The surface this nanobody covers is a mixed patch on a DUF3024 domain-containing protein from Aquimarina. Helices, strands and loops all contribute, placing aromatic and aliphatic side chains beside charged groups and exposed backbone.

The target sequence is: MDASKIVDFNKAIIDSFIEELRPPADKRDQIDIGYKLVSKAYEFSEIRPDWMDASKKMEFPFAKIRYVKSQKVWKLYWMRGSGKWELYPELSDSESLQEVLQIIKEDKLHCFFG

The starting nanobody is: QVQLQESGGGLVQAGGSLRLSCAASGSTLSTYNVGWYRQAPGKEREFVAGIDPDGYIKYADSVKGRFTISRDNDTVYLQMNSLKPEDTAVYYCAANNPKARYRRGYGIYWGQGTQVTVSS

Co-folded model of the target and the binder:
Amino acid sequence: MDASKIVDFNKAIIDSFIEELRPPADKRDQIDIGYKLVSKAYEFSEIRPDWMDASKKMEFPFAKIRYVKSQKVWKLYWMRGSGKWELYPELSDSESLQEVLQIIKEDKLHCFFG
Amino acid sequence: QVQLQESGGGLVQAGGSLRLSCAASGSTLSTYNVGWYRQAPGKEREFVAGIDPDGYIKYADSVKGRFTISRDNDTVYLQMNSLKPEDTAVYYCAANNPKARYRRGYGIYWGQGTQVTVSS
């Protein structure tokens, strides 16, 4: 299976996760959830309008996941108040993308959504 | 929940002044981003002025030099000088907590609005 098809599978799973996590459509102009691929990692952000300029969208990163091919695992990071990424506490590396996304959704340690 | 109450609107002749106030019931605004917005009939709501918890202030270009936003304890004010008929609108106070997160109390709280009418 080529790398392009593997990326397509991951994207489909992450897109479904985002749709599940997003607020109702009528609140998305105030706050939304999205992700982007940055340096081969998926970075998840809250998306809000600039409160001083509603035409401008601001992104506030809260989670990052990266697949490490040599180890065949996903690593999960959270955003510190300092603005630095830190490895999520109490997670061993996971072979399952769905497991990592579920950890983000549950937010048991209040690292992602406070 | 934060409930915002605007006051100070009214009818004024062009060139006149008004001072709007915004206060929160049951909470303080000192930790909030607080902004004034306005909406004239048939137009989209637009940003007028804002102040953040650190005291950073921004104005819309259309009001710079005429309007002054300030904070006094838990009340945010908008001093509107040299008023023009095009300033006629309903003025809204809005607040959001910059530290609140999605699913953990984030929200934009809007007041009911106060009418400002500037006659020529």

Residues are numbered sequentially along each chain, without an antibody numbering scheme. The nanobody's CDR3 loop lies across target residues including Leu21, Ile31, Glu46, Arg48 and Phe113, while CDR1, CDR2 and the framework meet the target's Trp51 and Met52.

Every structure and outcome here is computed by a prediction model, and no binding has been measured. Each variant is built on the best design so far, the incumbent, and compared with it. All swaps are in the binder.

The first variant puts isoleucine in place of Tyr102 and aspartate in place of Ile108, both in CDR3. The tyrosine lies against the target's Pro23, Ile31, Ile33, Glu46 and Phe113 and hydrogen-bonds to the backbone of Leu21, while its own backbone bonds to Glu46. Ile108 rests on the target's Gln30.

By the score, the pair is inferior. Ile102 keeps the same neighbours but loses the Leu21 bond, and Asp108 only grazes Gln30. The binder's Arg103 and Arg104 also lose contacts, including a salt bridge to the target's Asp107. Either swap could be responsible.

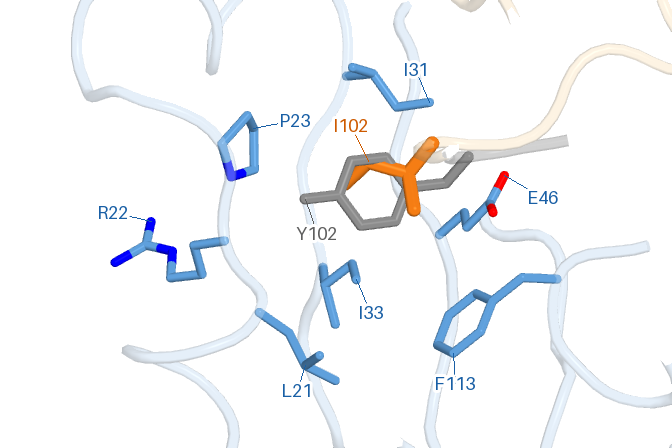
Isoleucine in place of Tyr102, with the old side chain gray, the new one orange and target residues, including Leu21, Pro23 and Ile31, blue. Dashes in these pictures mark polar contacts in a single prediction; only those that persist from model to model count as bonds in the text.

Next come methionine in place of Asn33 in CDR1 and tryptophan in place of Tyr106 in CDR3. The asparagine touches the target's Trp51, and the tyrosine sits against its Ile31 and Arg48. This variant is inferior by the score, and the model cannot place it reliably. Both replacements are larger, so crowding is possible, but their effects cannot be separated.

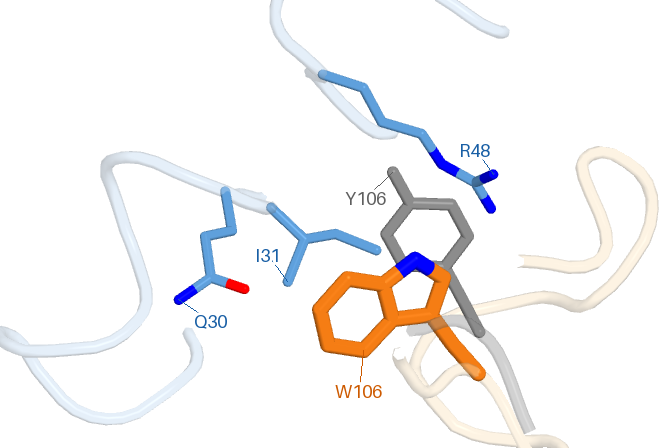
Tryptophan in place of Tyr106, with the target's Gln30, Ile31 and Arg48.

Serine in place of Tyr102 exchanges the ring lying among the target's Pro23, Ile31 and Ile33 for a short polar side chain. The score finds it far inferior. No dependable binding geometry emerges, but serine probably leaves this largely nonpolar hollow unfilled, despite having a hydroxyl as tyrosine does.

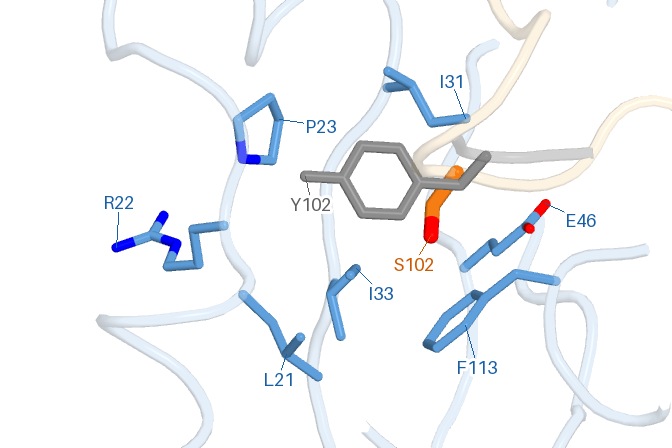
Serine in place of Tyr102, with target residues including Pro23, Ile31, Ile33 and Phe113.

Aspartate in place of Ile108 now appears alone, at the contact with the target's Gln30. It is inferior by the score, and its placement is uncertain. A short, charged side chain may be a poor substitute for isoleucine's hydrocarbon surface. This swap could therefore account for some of the first variant's decline.

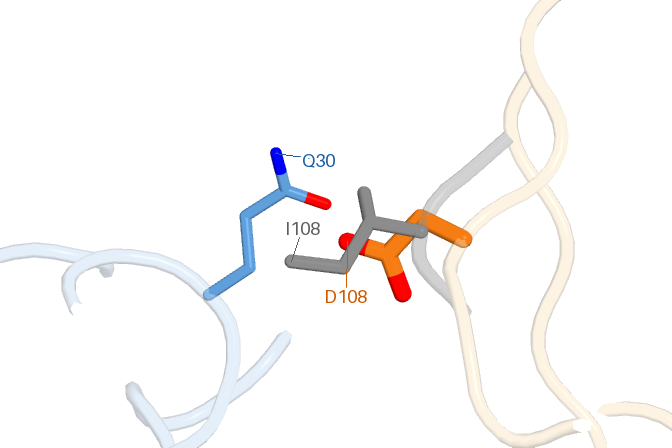
Aspartate in place of Ile108, beside the target's Gln30.

With tryptophan in place of Tyr102, a double ring enters the hollow between the target's Pro23, Ile31, Ile33 and Phe113. The variant is superior by the score and becomes the incumbent. Trp102 keeps the hydrogen bonds to Leu21 and Glu46, stays against Pro23 and Ile31, and reaches Pro24, while giving up its packing with Ile33, Glu46 and Phe113. Proline rings stack well on aromatic faces, so the broader ring plausibly suits these adjacent prolines.

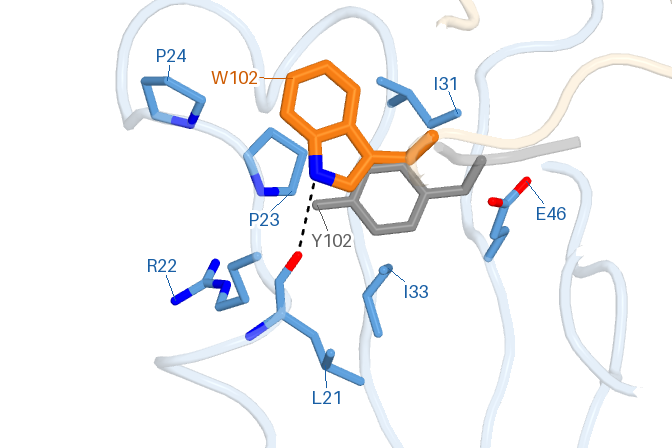
Tryptophan in place of Tyr102, with target residues including Leu21, Pro23, Pro24 and Ile31.

Two CDR3 swaps follow: tyrosine in place of Asn97 and glycine in place of Arg104. The asparagine only brushes the target's Arg48. The arginine forms a salt bridge with the target's Asp107, hydrogen-bonds to His110 and the Gly114 backbone, and lies against Phe113 and Gly114.

Together they are far inferior by the score, and the model settles on no clear arrangement. Removing such a well-connected side chain is the likelier cause, although Tyr97 may contribute.

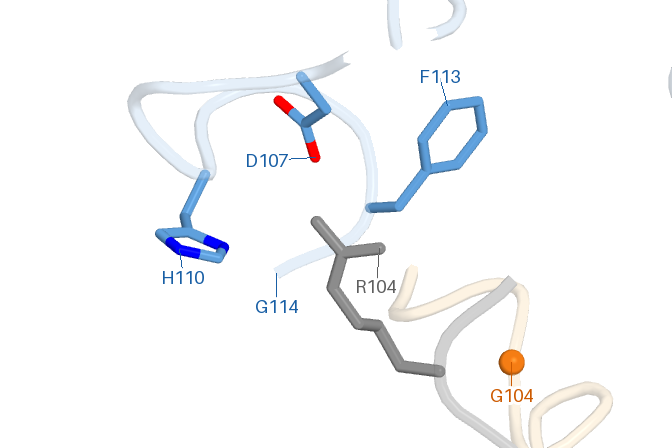
Glycine in place of Arg104, with the target's Asp107, His110, Phe113 and Gly114.

In CDR2, leucine in place of Tyr56 alters a contact with the target's Met52. The score is essentially unchanged, so the incumbent stays. Leucine makes only glancing contact with the methionine, which suggests that close packing from this position matters little.

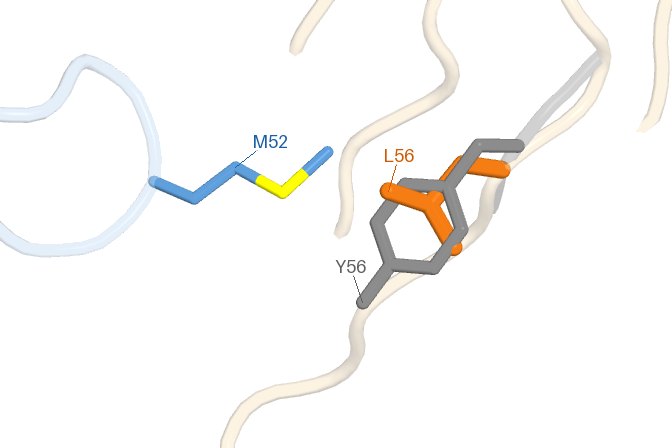
Leucine in place of Tyr56, beside the target's Met52.

Tyrosine in place of Asn33 brings a ring to the CDR1 position that touches the target's Trp51. The result is far inferior by the score. Tyr33 still meets Trp51, the binder's Asp52 gains contact with it, and the backbone of the binder's Pro98 bonds to the target's Arg48. However, framework Tyr37 loses its hydrogen bond to the Trp51 backbone. The extra bulk may shift the target's loop out of its preferred seat.

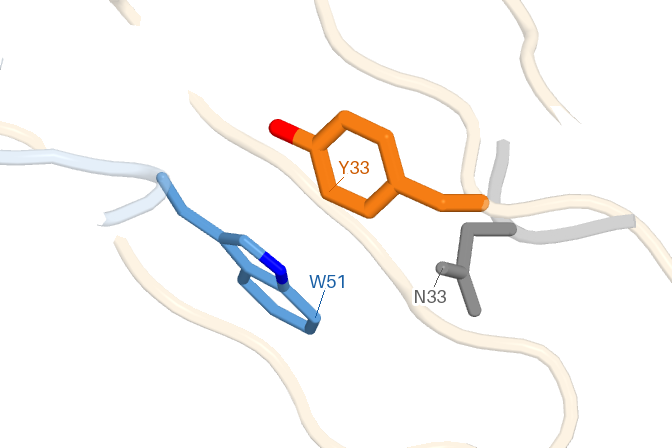
Tyrosine in place of Asn33, beside the target's Trp51.

Leucine in place of Ala100 enlarges a CDR3 residue whose backbone hydrogen-bonds to the target's Arg48. This proves superior by the score, and Leu100 joins Trp102 in the incumbent.

The backbone bond remains, and the leucine side chain finds no target partner. The binder's Arg101, however, trades a hydrogen bond to the target's Phe112 backbone for one to the Phe60 backbone, and it no longer sits close to the like-charged Arg48. Trp102 loses its bond to Leu21. The benefit may be indirect, with a slightly reshaped loop easing the repulsion between the arginines.

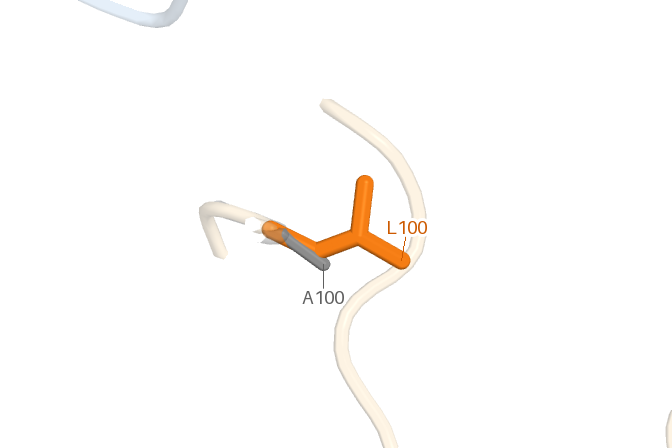
Leucine in place of Ala100, with no target residue close enough to be drawn.

At the base of CDR3, phenylalanine in place of Asn96 replaces a side chain that scarcely reaches the target's Trp51. By the score it is level with the incumbent, and it is not kept. The new ring does settle against Trp51, but that contact alone brings no clear gain.

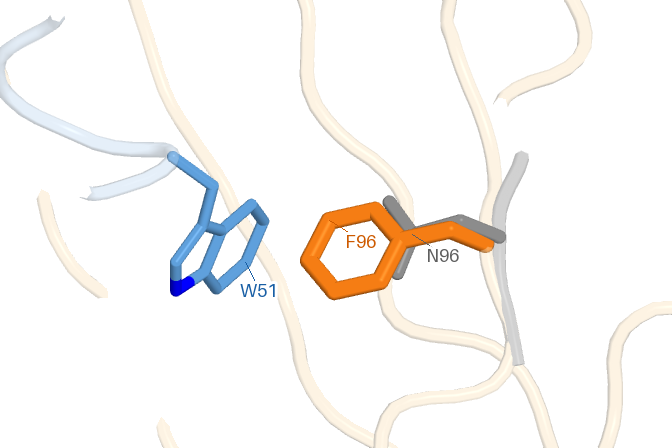
Phenylalanine in place of Asn96, beside the target's Trp51.

The next variant combines phenylalanine in place of Asn96 with glutamate in place of Gly107, also in CDR3. The asparagine is at the margin of the target's Trp51, and the glycine has no lasting target contact. The combination is superior by the score, and both swaps are carried forward.

Phe96 again lies against Trp51, while Glu107 finds no consistent partner on the target. Since phenylalanine alone was neutral, the glutamate appears to matter, by itself or together with the ring. The contacts do not explain how, though replacing a glycine could make the loop less flexible.

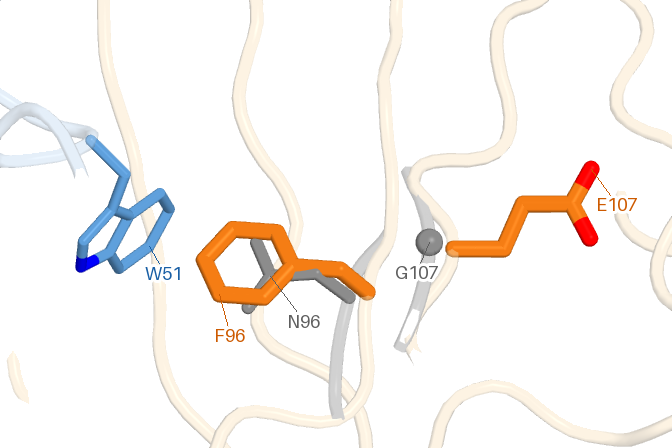
Phenylalanine in place of Asn96 and glutamate in place of Gly107, with the target's Trp51.

Phenylalanine in place of Tyr56 removes the hydroxyl from the CDR2 ring that touches the target's Met52. The score hardly moves, and the incumbent keeps its tyrosine. Phe56 has no persistent target contact, which supports the earlier impression that this position contributes little.

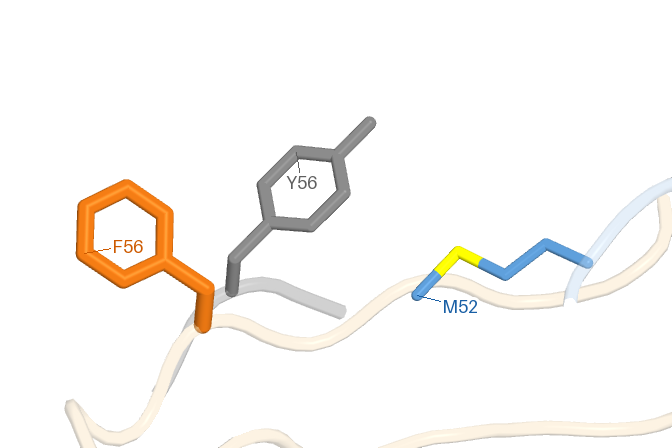
Phenylalanine in place of Tyr56, beside the target's Met52.

Tyrosine in place of Arg103 changes a CDR3 residue that lies along the target's Leu21 and Phe113 and hydrogen-bonds to the backbone of Lys105. The score rates this variant inferior. Tyr103 keeps both nonpolar neighbours, adds Ile33 and bonds to the Leu21 backbone, but the link to Lys105 is gone. Arginine's long reach and positive tip probably suit that backbone site better than a ring does.

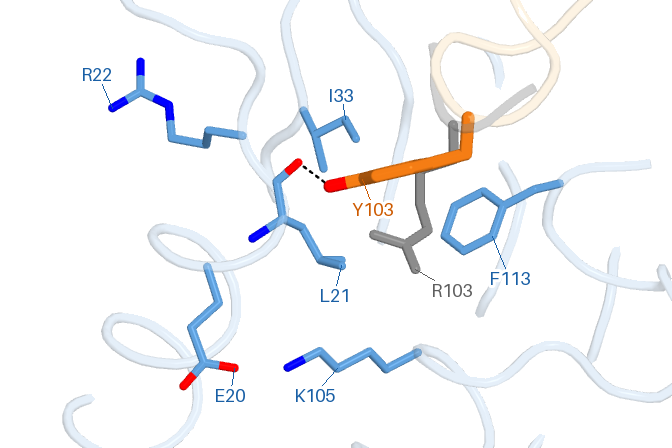
Tyrosine in place of Arg103, with target residues including Leu21, Ile33, Lys105 and Phe113.

Tyrosine in place of Gly35 adds a large side chain at a CDR1 position that only just contacts the target's Trp51. It comes out far inferior by the score. The ring reaches Trp51, but the binder's Asn33 loses that contact, Tyr56 leaves the target's Met52, and Arg101 loses its bond to the Phe60 backbone. The space above the glycine seems to be needed for seating the target's tryptophan.

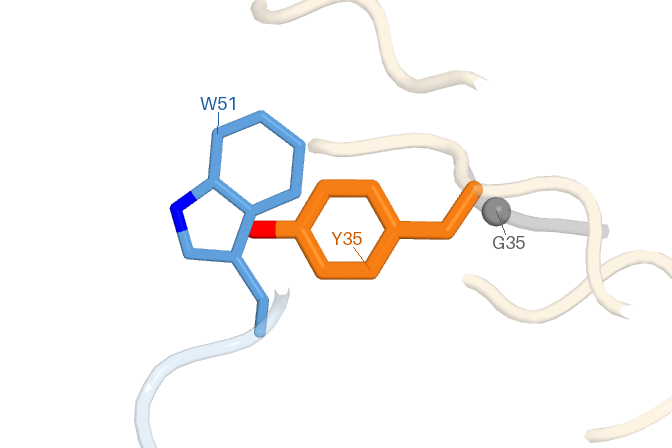
Tyrosine in place of Gly35, beside the target's Trp51.

Leucine in place of Phe96 substitutes an aliphatic side chain for the ring against the target's Trp51. This variant is inferior by the score. Leucine still touches Trp51, while the binder's Arg104 no longer rests against the target's Gly114. With Glu107 present, a flat aromatic face may be the better match for the tryptophan, even though it brought no gain earlier on its own.

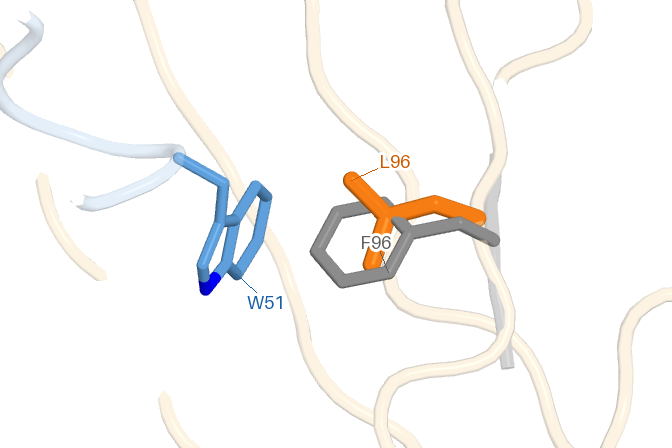
Leucine in place of Phe96, beside the target's Trp51.

Glutamate in place of Tyr106 puts a negative charge where the ring meets the target's Ile31 and Arg48. By the score, the variant is far inferior. The model gives no trustworthy placement, so there is no evidence of a salt bridge to Arg48. A tyrosine can cover an isoleucine and lie along an arginine at once, and glutamate probably cannot supply that surface.

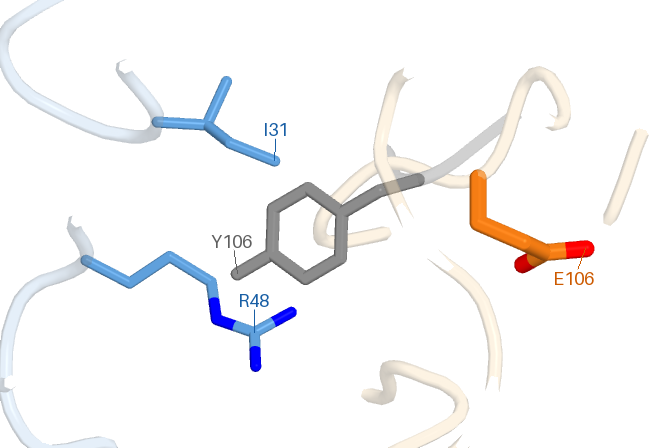
Glutamate in place of Tyr106, with the target's Ile31 and Arg48.

Valine in place of Trp102 shrinks the side chain that now spans the target's Pro23, Pro24, Lys27 and Ile31. The score marks it as far inferior. Valine touches Pro23, Ile31, Ile33 and Glu46 and keeps the backbone bond to Glu46, but it falls short of Pro24 and Lys27. The binder's Arg101 also loses its Phe60 bond and returns near the target's Arg48. Taken with the other swaps here, this suggests that the site needs a broad ring as well as nonpolar character.

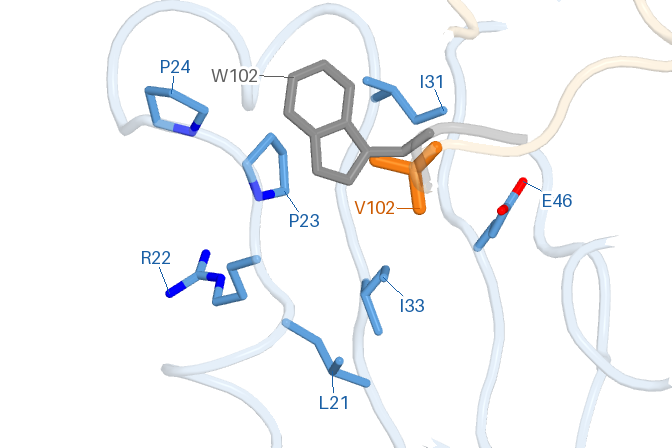
Valine in place of Trp102, with target residues including Pro23, Pro24, Ile31 and Ile33.

Leucine in place of Asn33 offers the target's Trp51 a nonpolar neighbour of similar size to the present one. It is inferior by the score. Leu33 keeps the contact and framework Phe47 gains one with Trp51, but the binder's Tyr56 and Arg104 lose their packing with the target's Met52 and Gly114, respectively. The cause is unclear, though every replacement tried here is bulkier and less polar than asparagine and may disturb the fit.

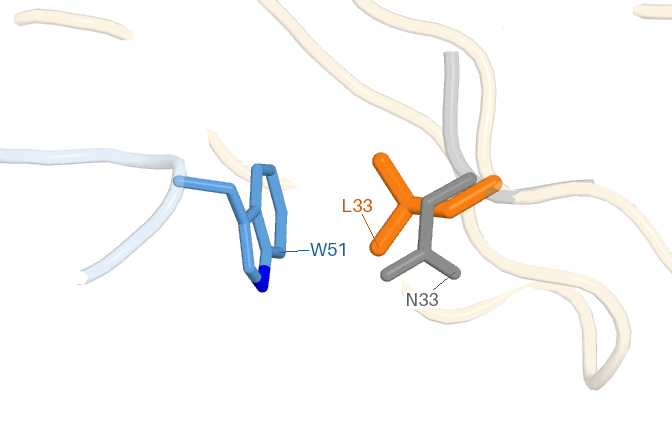
Leucine in place of Asn33, beside the target's Trp51.

The best design overall carries phenylalanine in place of Asn96, leucine in place of Ala100, tryptophan in place of Tyr102 and glutamate in place of Gly107, all in CDR3. It is far superior to the start by the score, and its interface is predicted with confidence.

Its sequence is: QVQLQESGGGLVQAGGSLRLSCAASGSTLSTYNVGWYRQAPGKEREFVAGIDPDGYIKYADSVKGRFTISRDNDTVYLQMNSLKPEDTAVYYCAAFNPKLRWRRGYEIYWGQGTQVTVSS

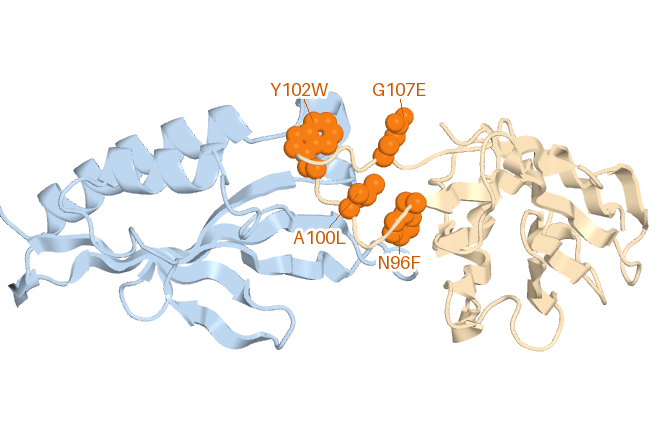
The whole final complex, with the target pale blue, the binder pale orange and the side chains that differ from the start as orange spheres.

Against this target, the predictions favor an interface carried mainly by CDR3. Binder position 102 wants a large aromatic side chain, with tryptophan the best tried, to cover the target's Pro23, Pro24 and Ile31. Tyr106 supplies another ring against Ile31 and Arg48, and nonpolar Ile108 meets Gln30. The binder's arginines link the loop to polar sites on the target: Arg101 to Glu46, Arg103 to the Lys105 backbone, and Arg104 to Asp107 and His110. Of these, only Arg103 is tested alone. Leucine at binder position 100 and glutamate at 107, the latter alongside Phe96, seem to help indirectly.

Around the target's Trp51, the predictions favor leaving room. That means a small polar Asn33, a Gly35 and an intact backbone hydrogen bond from Tyr37, with an aromatic neighbour at binder position 96. Position 56, by the target's Met52, tolerates both alternatives tried. The changes to avoid are added bulk at 33 or 35, small side chains at 102, acidic ones at 106 or 108, and the loss of Arg103 or, less certainly, Arg104.